# Fitting a nanobody to the helices of a hemerythrin-like protein

A leucine sat at the heart of this binding site, part of a hydrophobic patch on a helical surface otherwise rich in acidic side chains. The target was a hemerythrin-like metal-binding protein from Maridesulfovibrio, possibly a single domain of it, and the binder was a nanobody (VHH) of 124 residues.

Target sequence: MTKINPHDPLHTGIGIIDSQHQMFFTLLKKIKDHNFKQNPDGLSDIIDELHLYTLFHFETEEKLLEEYNAPEIEKHKKMHAMMADKIEEYRLHIMTDSCILTEEISIFLENWLVDHIQNTDIKAFASI

Starting nanobody: EVQLVESGGGLVRAGGSLRLSCAASLRISSSDGDAFGWFRQDPGKEREFVAAIWLADGSTSYPDSVKGRFTISKDNARNAVYLQMNNLKPEDTAVYYCAVYDKSPGSGSSKIYWGQGTQVTVSS

Modelled complex:
């Protein structure tokens, strides 16, 4: 039985989704903790992993929501597409710019993810 | 629609090597943002990232768990990507999935395509 933290405001109740959200936060922490001066190429590895994992996660979430005919699925997909585009924008910025604002990128992505889970994912899965 | 066919999986002893192949049914452009990748999934666990190669500049990415042991490469003439896996460990046992991220403006929106998977089993 998967242990559920009753004080976790980000818990959707869908085990596979909750696990993938945890991986997403783990990758964001790696970006936040990354020492760019010591290992500049390592940041691009983490960002590439985040980018492709994000696409995988959004596909998983969208397929579940489609399978259960969730309301407002097209609005949900648009939010996912906009965030995927934003992550790709950061990836390209990292590849072309030696001055990296990793803390700002990590904070932005974390805030978006928290807000998206609390205000969109939880509501979507509760309605199915 | 892109179809992906993986091959090269199988049973191998720890310390051994395997080479996975993934052929795409359509030519994938070399535009910025397009990539081939490999993911893997243990039974009962989440699918995890293994390798990516970006098509425009050939840059590659790996997580720490496989860095130095696995190498992704592409063959543009065959429209294929390969994963060379060396020094295999029992922990590398998984189904390996090929993925293509196609950021094709002409098709309207970006999309990720998945293969059916090929089993890799590493015995001690």
């Amino acid at each position: 039985m998967t242990k559920i933290n009753p004080h976790d405001p980000l818990h959707t109740g869908i085990g596979i989704i909750d696990s993938q959200h945890q991986m997403f936060f783990t990758l964001l922490k790696k970006i936040k903790d990354h020492n760019f001066k010591q290992n500049p190429d390592g940041l691009s590895d983490i960002i590439d992993e985040l980018h492709l994992y994000t696409l995988f996660h959004f596909e998983t979430e969208e397929k579940l929501l489609e399978e259960y005919n969730a309301p407002e699925i097209e609005k949900h997909k648009k939010m996912h597409a906009m965030m995927a585009d934003k992550i790709e924008e950061y990836r390209l910025h990292i590849m072309t710019d030696s001055c990296i604002l990793t803390e700002e990128i990590s904070i932005f992505l974390e805030n978006w993810l928290v807000d998206h889970i609390q205000n969109t994912d939880i509501k979507a899965f509760a309605s199915i | 629609e892109v179809q992906l066919v993986e091959s090269g999986g199988g049973l191998v002893r720890a310390g051994g090597s395997l080479r996975l192949s993934c052929a795409a049914s359509l030519r994938i452009s070399s535009s910025d943002g397009d990539a081939f990748g490999w993911f893997r999934q243990d039974p009962g666990k989440e699918r995890e990232f293994v390798a990516a190669i970006w098509l425009a500049d050939g840059s590659t990415s790996y997580p720490d768990s496989v860095k130095g042991r696995f190498t992704i490469s592409k063959d543009n003439a065959r429209n294929a990507v390969y994963l060379q896996m060396n020094n295999l460990k029992p922990e590398d046992t998984a189904v390996y999935y090929c993925a293509v991220y196609d950021k094709s403006p002409g098709s309207g929106s970006s999309k990720i395509y998945w293969g059916q998977g090929t089993q890799v089993t590493v015995s001690s």

All structures and binding outcomes here were computed, and none was measured. Residues are numbered sequentially along each chain, without an antibody numbering scheme.

In the starting model, the binder's CDR3 lay over the target's H51, L55 and E88, while CDR2 met the target's D45, D48, H51 and R91. The framework also took part, reaching the target's Q20, L52 and F56, among others. Each variant was made from the best design so far and compared with it.

## 1. Y101G/I112W

Both replacements fell in CDR3, where the binder's Y101 rested against the target's H51 and L55, and I112 also touched L55. The variant was predicted to bind less well than the starting design and was set aside.

No reliable bound structure emerged. Glycine removes a ring from the hydrophobic patch and tryptophan adds bulk beside it, so either could have been responsible.

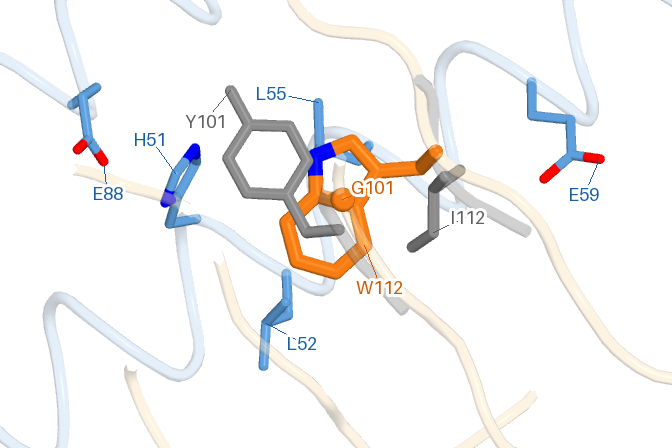
Y101G/I112W near the target's H51, L52, L55 and E59, with old side chains in gray, new ones in orange and target residues in blue. Here and below, any dashes link polar atoms that lie close in one sampled model; the text follows the consensus of the predictions, so the two can differ.

## 2. S109L

The binder's S109, in CDR3, had no lasting contact with the target. By the model's reckoning, the S109L variant was about as good a binder as the starting design, which stayed in place.

The leucine found no partner either, and the binder's Y101 lost its contact with the target's H51. A hydrophobic side chain probably offers little unless it has a surface to bury itself against.

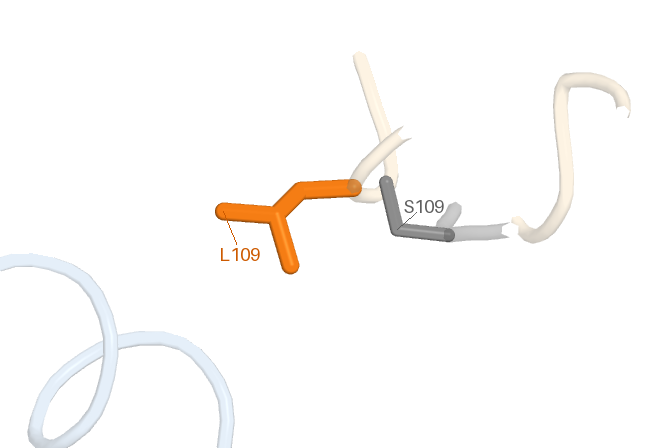
S109L, with no target residue near enough to be drawn.

## 3. T60E

In CDR2, the binder's T60 only grazed the target's D45. T60E was evaluated for its effect on binding, and the prediction was roughly neutral, so it was not kept.

The glutamate remained just as marginal to D45. Two acids can repel, but these presumably stayed too far apart for that to matter.

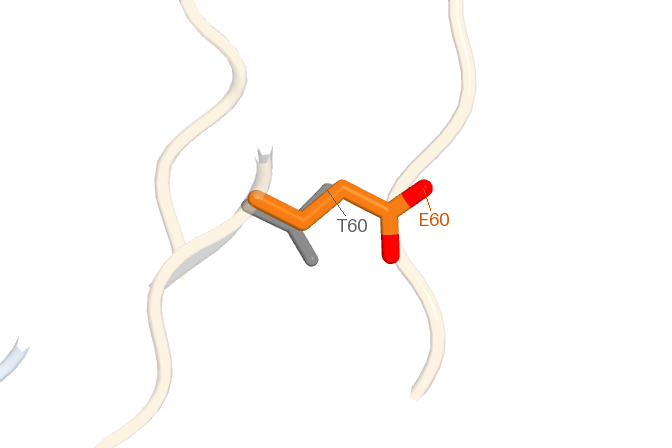
T60E, with no target residue within drawing range.

## 4. W54Y/S61K

The binder's W54, in CDR2, hydrogen-bonded to the target's D48 and lay against H51 and R91. Nearby, the binder's S61 hydrogen-bonded to the target's D45 and D48. Carrying both replacements, the nanobody fell far short of the starting design in predicted binding, and the pair was dropped.

The model could not place it with confidence. Lysine might seem a natural partner for two aspartates, but it is much longer than serine, and tyrosine covers less area than tryptophan. Either change may have upset the fit around D48.

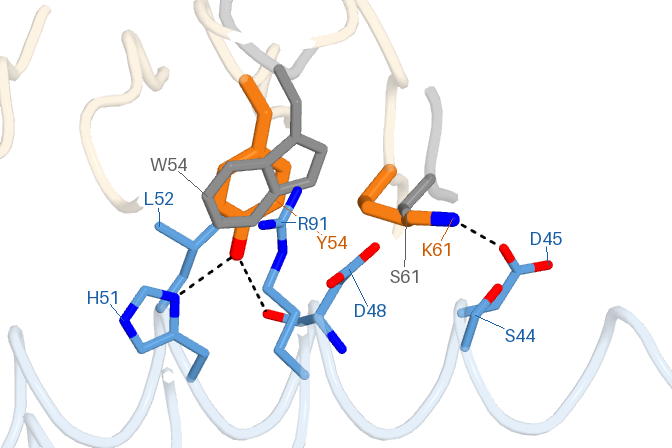
W54Y/S61K beside the target's D45, D48, H51 and R91.

## 5. D32R/S61N

The binder's D32, in CDR1, lay just within reach of the target's E88, while S61 held its hydrogen bonds to the target's D45 and D48. Together the replacements were predicted to disfavor binding, and neither was retained.

There was no dependable model of the complex. Arginine could in principle pair with E88, but any such benefit went unseen. Asparagine may have been unable to reproduce serine's short hydrogen bonds, although the two effects could not be separated.

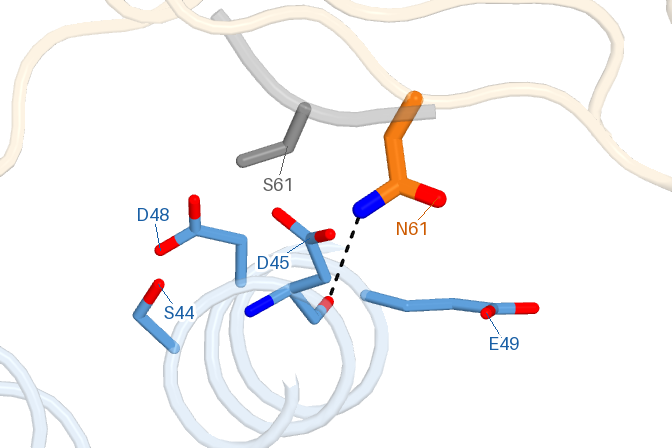
S61N with the target's S44, D45, D48 and E49.

## 6. D57Y/Y101G

The binder's D57, in CDR2, brushed the target's M95, and Y101 covered the target's H51 and L55. With these replacements, the model left the starting design as much the better binder, so it remained the parent.

Again the binding arrangement was unresolved. Both variants containing Y101G had now lost ground, which suggested that the ring mattered, though glycine was never tested alone.

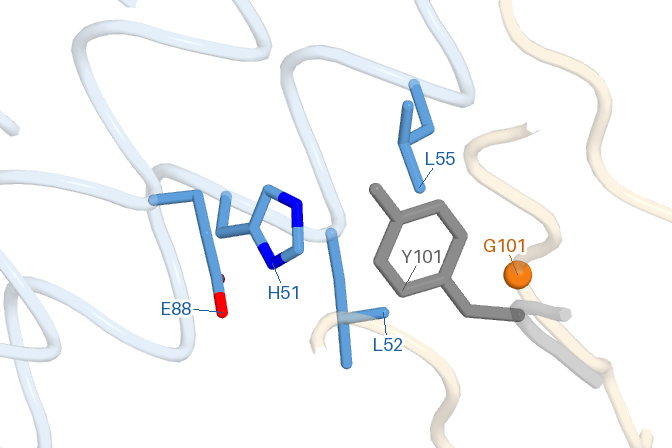
Y101G facing the target's H51, L52, L55 and E88.

## 7. S61A/Y101D

This variant changed the binder's S61, bonded to the target's D45 and D48, along with Y101, set against the target's H51 and L55. By the model's reckoning it was a far weaker binder than the starting design, and it was discarded.

No convincing complex was obtained. Alanine lacks serine's hydroxyl, and aspartate would bring a negative charge to a leucine on an already acidic surface. Both were plausible costs.

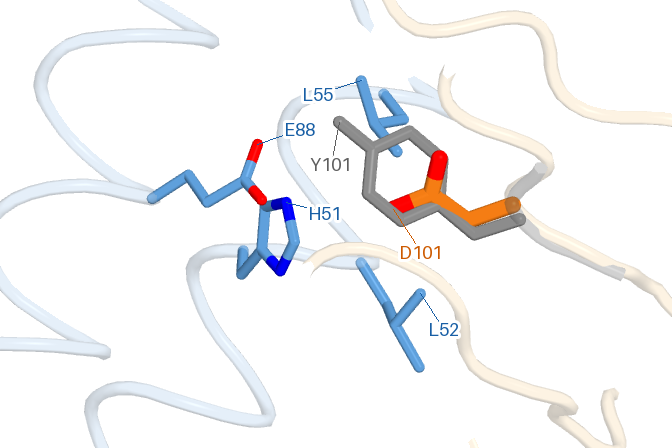
Y101D among the target's H51, L52, L55 and E88.

## 8. S59R/S110A

The binder's S59, in CDR2, made only glancing contact with the target's R91 and M95, and S110, in CDR3, had no regular partner. The predicted effect of the pair was favorable, and this variant became the best design so far.

R59 formed a salt bridge with the target's D48 and leaned against M95, though it also came near the like charge of R91. A110 settled against the target's L55, while the binder's Y101 lost contact with H51. Arginine's reach and charge seemed to suit the acidic helix, and alanine's methyl group the leucine, but the gain could not be assigned to either alone.

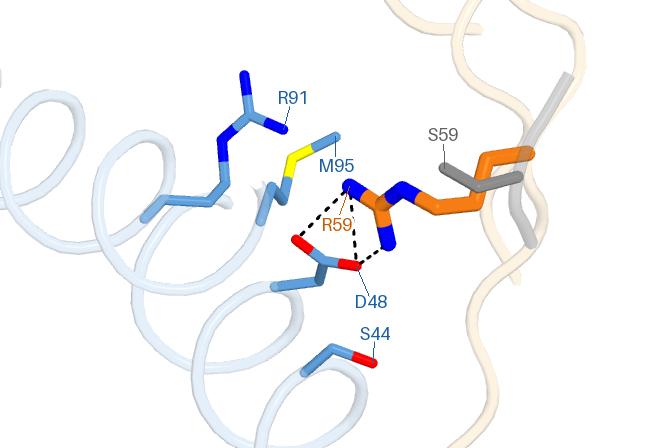
S59R with the target's S44, D48, R91 and M95.

## 9. W54I

In the updated design, the binder's W54 spanned the target's D48, H51, L52 and R91. Carrying W54I, the nanobody fell far behind the best design so far in predicted binding, so tryptophan stayed.

The variant had no trustworthy bound structure. This single replacement suggested that hydrophobicity was not enough here. The broad, flat indole probably bridged polar and nonpolar neighbors in a way that a small branched side chain could not.

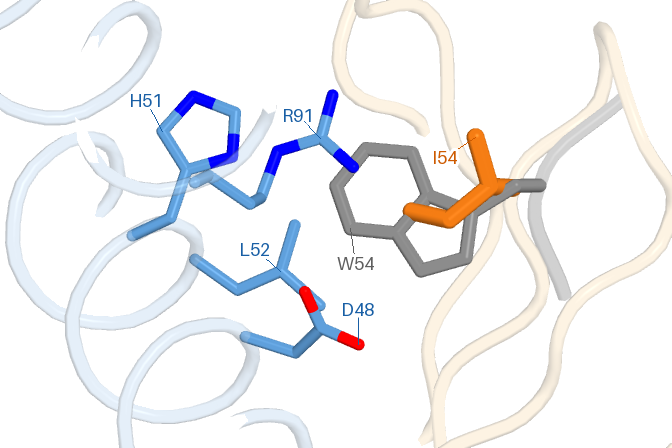
W54I opposite the target's D48, H51, L52 and R91.

## 10. Y101F

The binder's Y101 now rested on the target's L52 and L55. Y101F, which removes only the hydroxyl, was predicted to favor binding strongly, and it joined S59R/S110A in the best design so far.

F101 touched the same leucines, so the contacts alone did not explain the gain. One reasonable inference was that tyrosine had held a polar group in greasy surroundings without a hydrogen-bond partner on the target. Phenylalanine would keep the ring and avoid that cost.

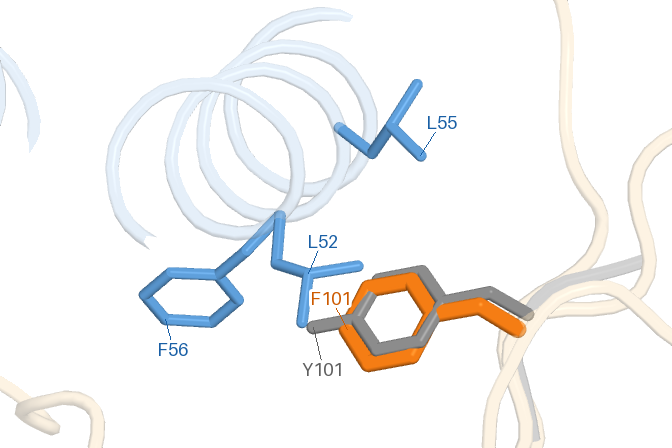
Y101F against the target's L52, L55 and F56.

## 11. S61Y

At this stage the binder's S61 sat against the target's D48 and hydrogen-bonded to it. With S61Y in place, the best design so far remained much the better binder in the model, and serine was kept.

Y61 left D48, touching the target's D45 and hydrogen-bonding to E49 instead. Other contacts disappeared: binder F49 with target E49, binder W54 with target H51, and binder R59 with target M95. The large ring apparently won its new bond by disturbing its neighbors.

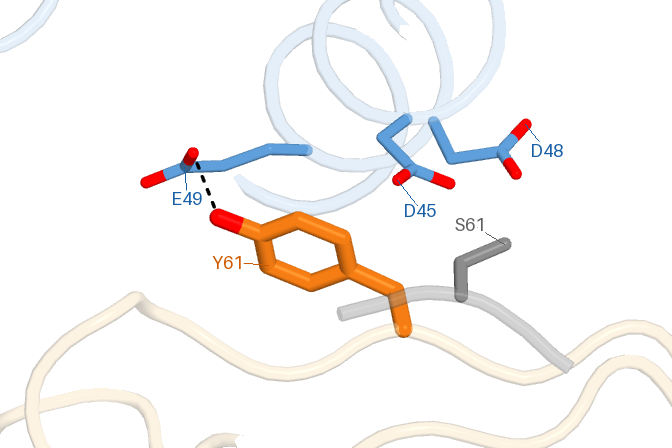
S61Y near the target's D45, D48 and E49.

## 12. S61Y/I112N

Here the same replacement of the binder's S61, the partner of target D48, was combined with one at I112, which touched the target's L55 and E59. The model judged the variant a far weaker binder than the best design so far, and it went no further.

Its position on the target was uncertain. Asparagine seemed a poor match for L55, but S61Y had caused a large predicted loss by itself, so little could be concluded about position 112.

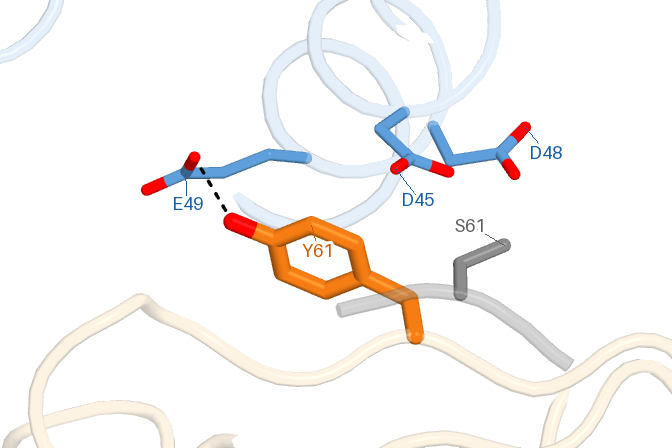
S61Y in this double variant, with the target's D45, D48 and E49.

## 13. S61T/G108Q

The binder's S61 hydrogen-bonded to the target's D48, and G108, in CDR3, bonded through its backbone to the target's D85. The predicted effect of replacing both was unfavorable, and the pair was not adopted.

T61 touched the target's D48 and E49 without the hydrogen bond, and Q108 met the target's K77 in place of D85. The binder's R59 gained a hydrogen bond to target S44, and its D64 a salt bridge to target K30. However, binder Y62 lost its backbone bond to target D45, and binder K103 lost contact with target H51. The nanobody seemed to have shifted, perhaps because of threonine's extra methyl group or the loss of glycine's flexibility.

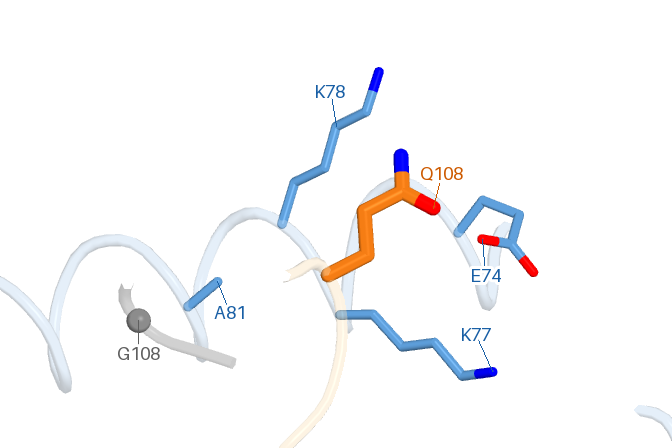
G108Q near the target's E74, K77, K78 and A81, with the old binder laid onto the new pose.

## 14. F101Y/I112K

The binder's F101 lay on the target's L52 and L55, and I112 on the target's L55 and E59. With both replaced, the nanobody greatly underperformed the best design so far in predicted binding and was set aside.

The model settled on no reliable complex, so a salt bridge from lysine to E59 remained hypothetical. Restoring the hydroxyl at 101 undid a large predicted gain and might have explained the result alone. A charge beside L55 may have added to the cost.

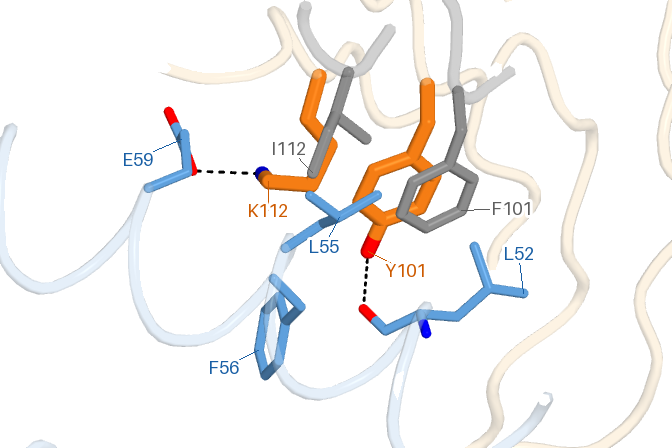
F101Y/I112K alongside the target's L52, L55, F56 and E59.

## 15. F101M

This replacement exchanged the binder's F101 ring, which lay on the target's L52 and L55, for a flexible nonpolar chain. F101M was predicted to disfavor binding strongly, and phenylalanine was retained.

M101 still reached both leucines, but the binder's Y62 lost its backbone bond to target D45, and its K103 no longer touched target H51. A rigid ring may have seated the whole interface more firmly than methionine could.

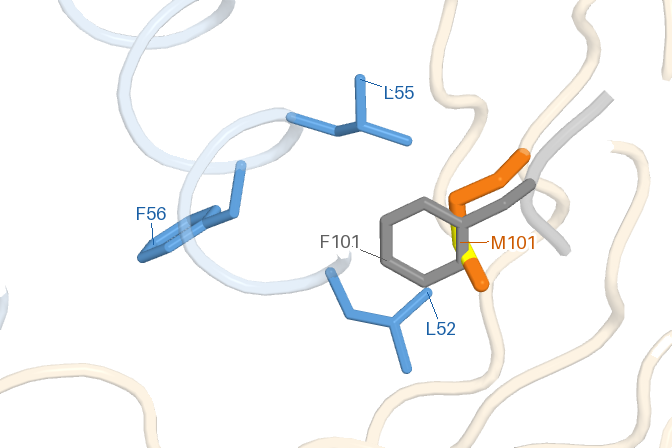
F101M next to the target's L52, L55 and F56.

## What the predictions favored

The best design overall carried S59R/Y101F/S110A. It was predicted to bind far better than the starting nanobody, with moderate confidence in the modelled interface.

Final nanobody: EVQLVESGGGLVRAGGSLRLSCAASLRISSSDGDAFGWFRQDPGKEREFVAAIWLADGRTSYPDSVKGRFTISKDNARNAVYLQMNNLKPEDTAVYYCAVFDKSPGSGSAKIYWGQGTQVTVSS

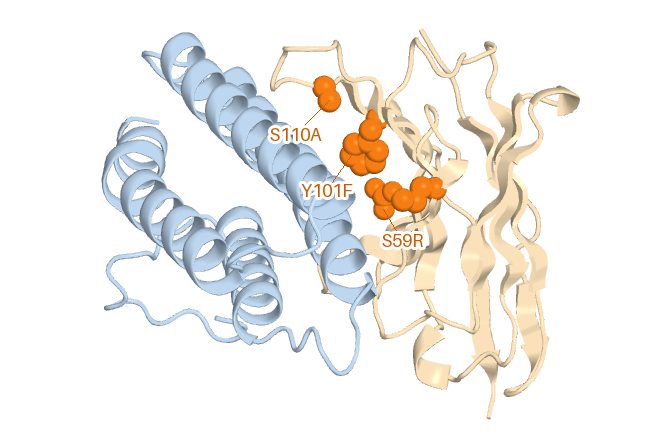
The final complex, with the target in pale blue, the binder in pale orange and the side chains that differ from the start as orange spheres.

Over the target's L52 and L55, the predictions favored a nonpolar aromatic ring at binder position 101, where phenylalanine clearly beat both tyrosine and methionine. The binder's A110 and I112 added nonpolar cover for L55, although neither position was tested alone.

Around the target's D48, they favored a broad tryptophan at binder position 54 and a small hydrogen-bonding serine at 61. Every variant that changed either lost ground. Arginine at 59 supplied a salt bridge, with its benefit seen only together with A110.

Other binder contacts were never varied on their own. K67 paired with the target's D45, K103 with D85 and E88, and the G108 backbone bonded to D85. In the framework, E46 met the target's Q20, F49 met L52, and R47 and W114 met F56.

The predictions argued against shrinking the binder's W54, crowding position 61, or giving position 101 a polar group or a side chain without a ring. Replacements at the binder's 60 and 109, which hardly reached the target, made little predicted difference.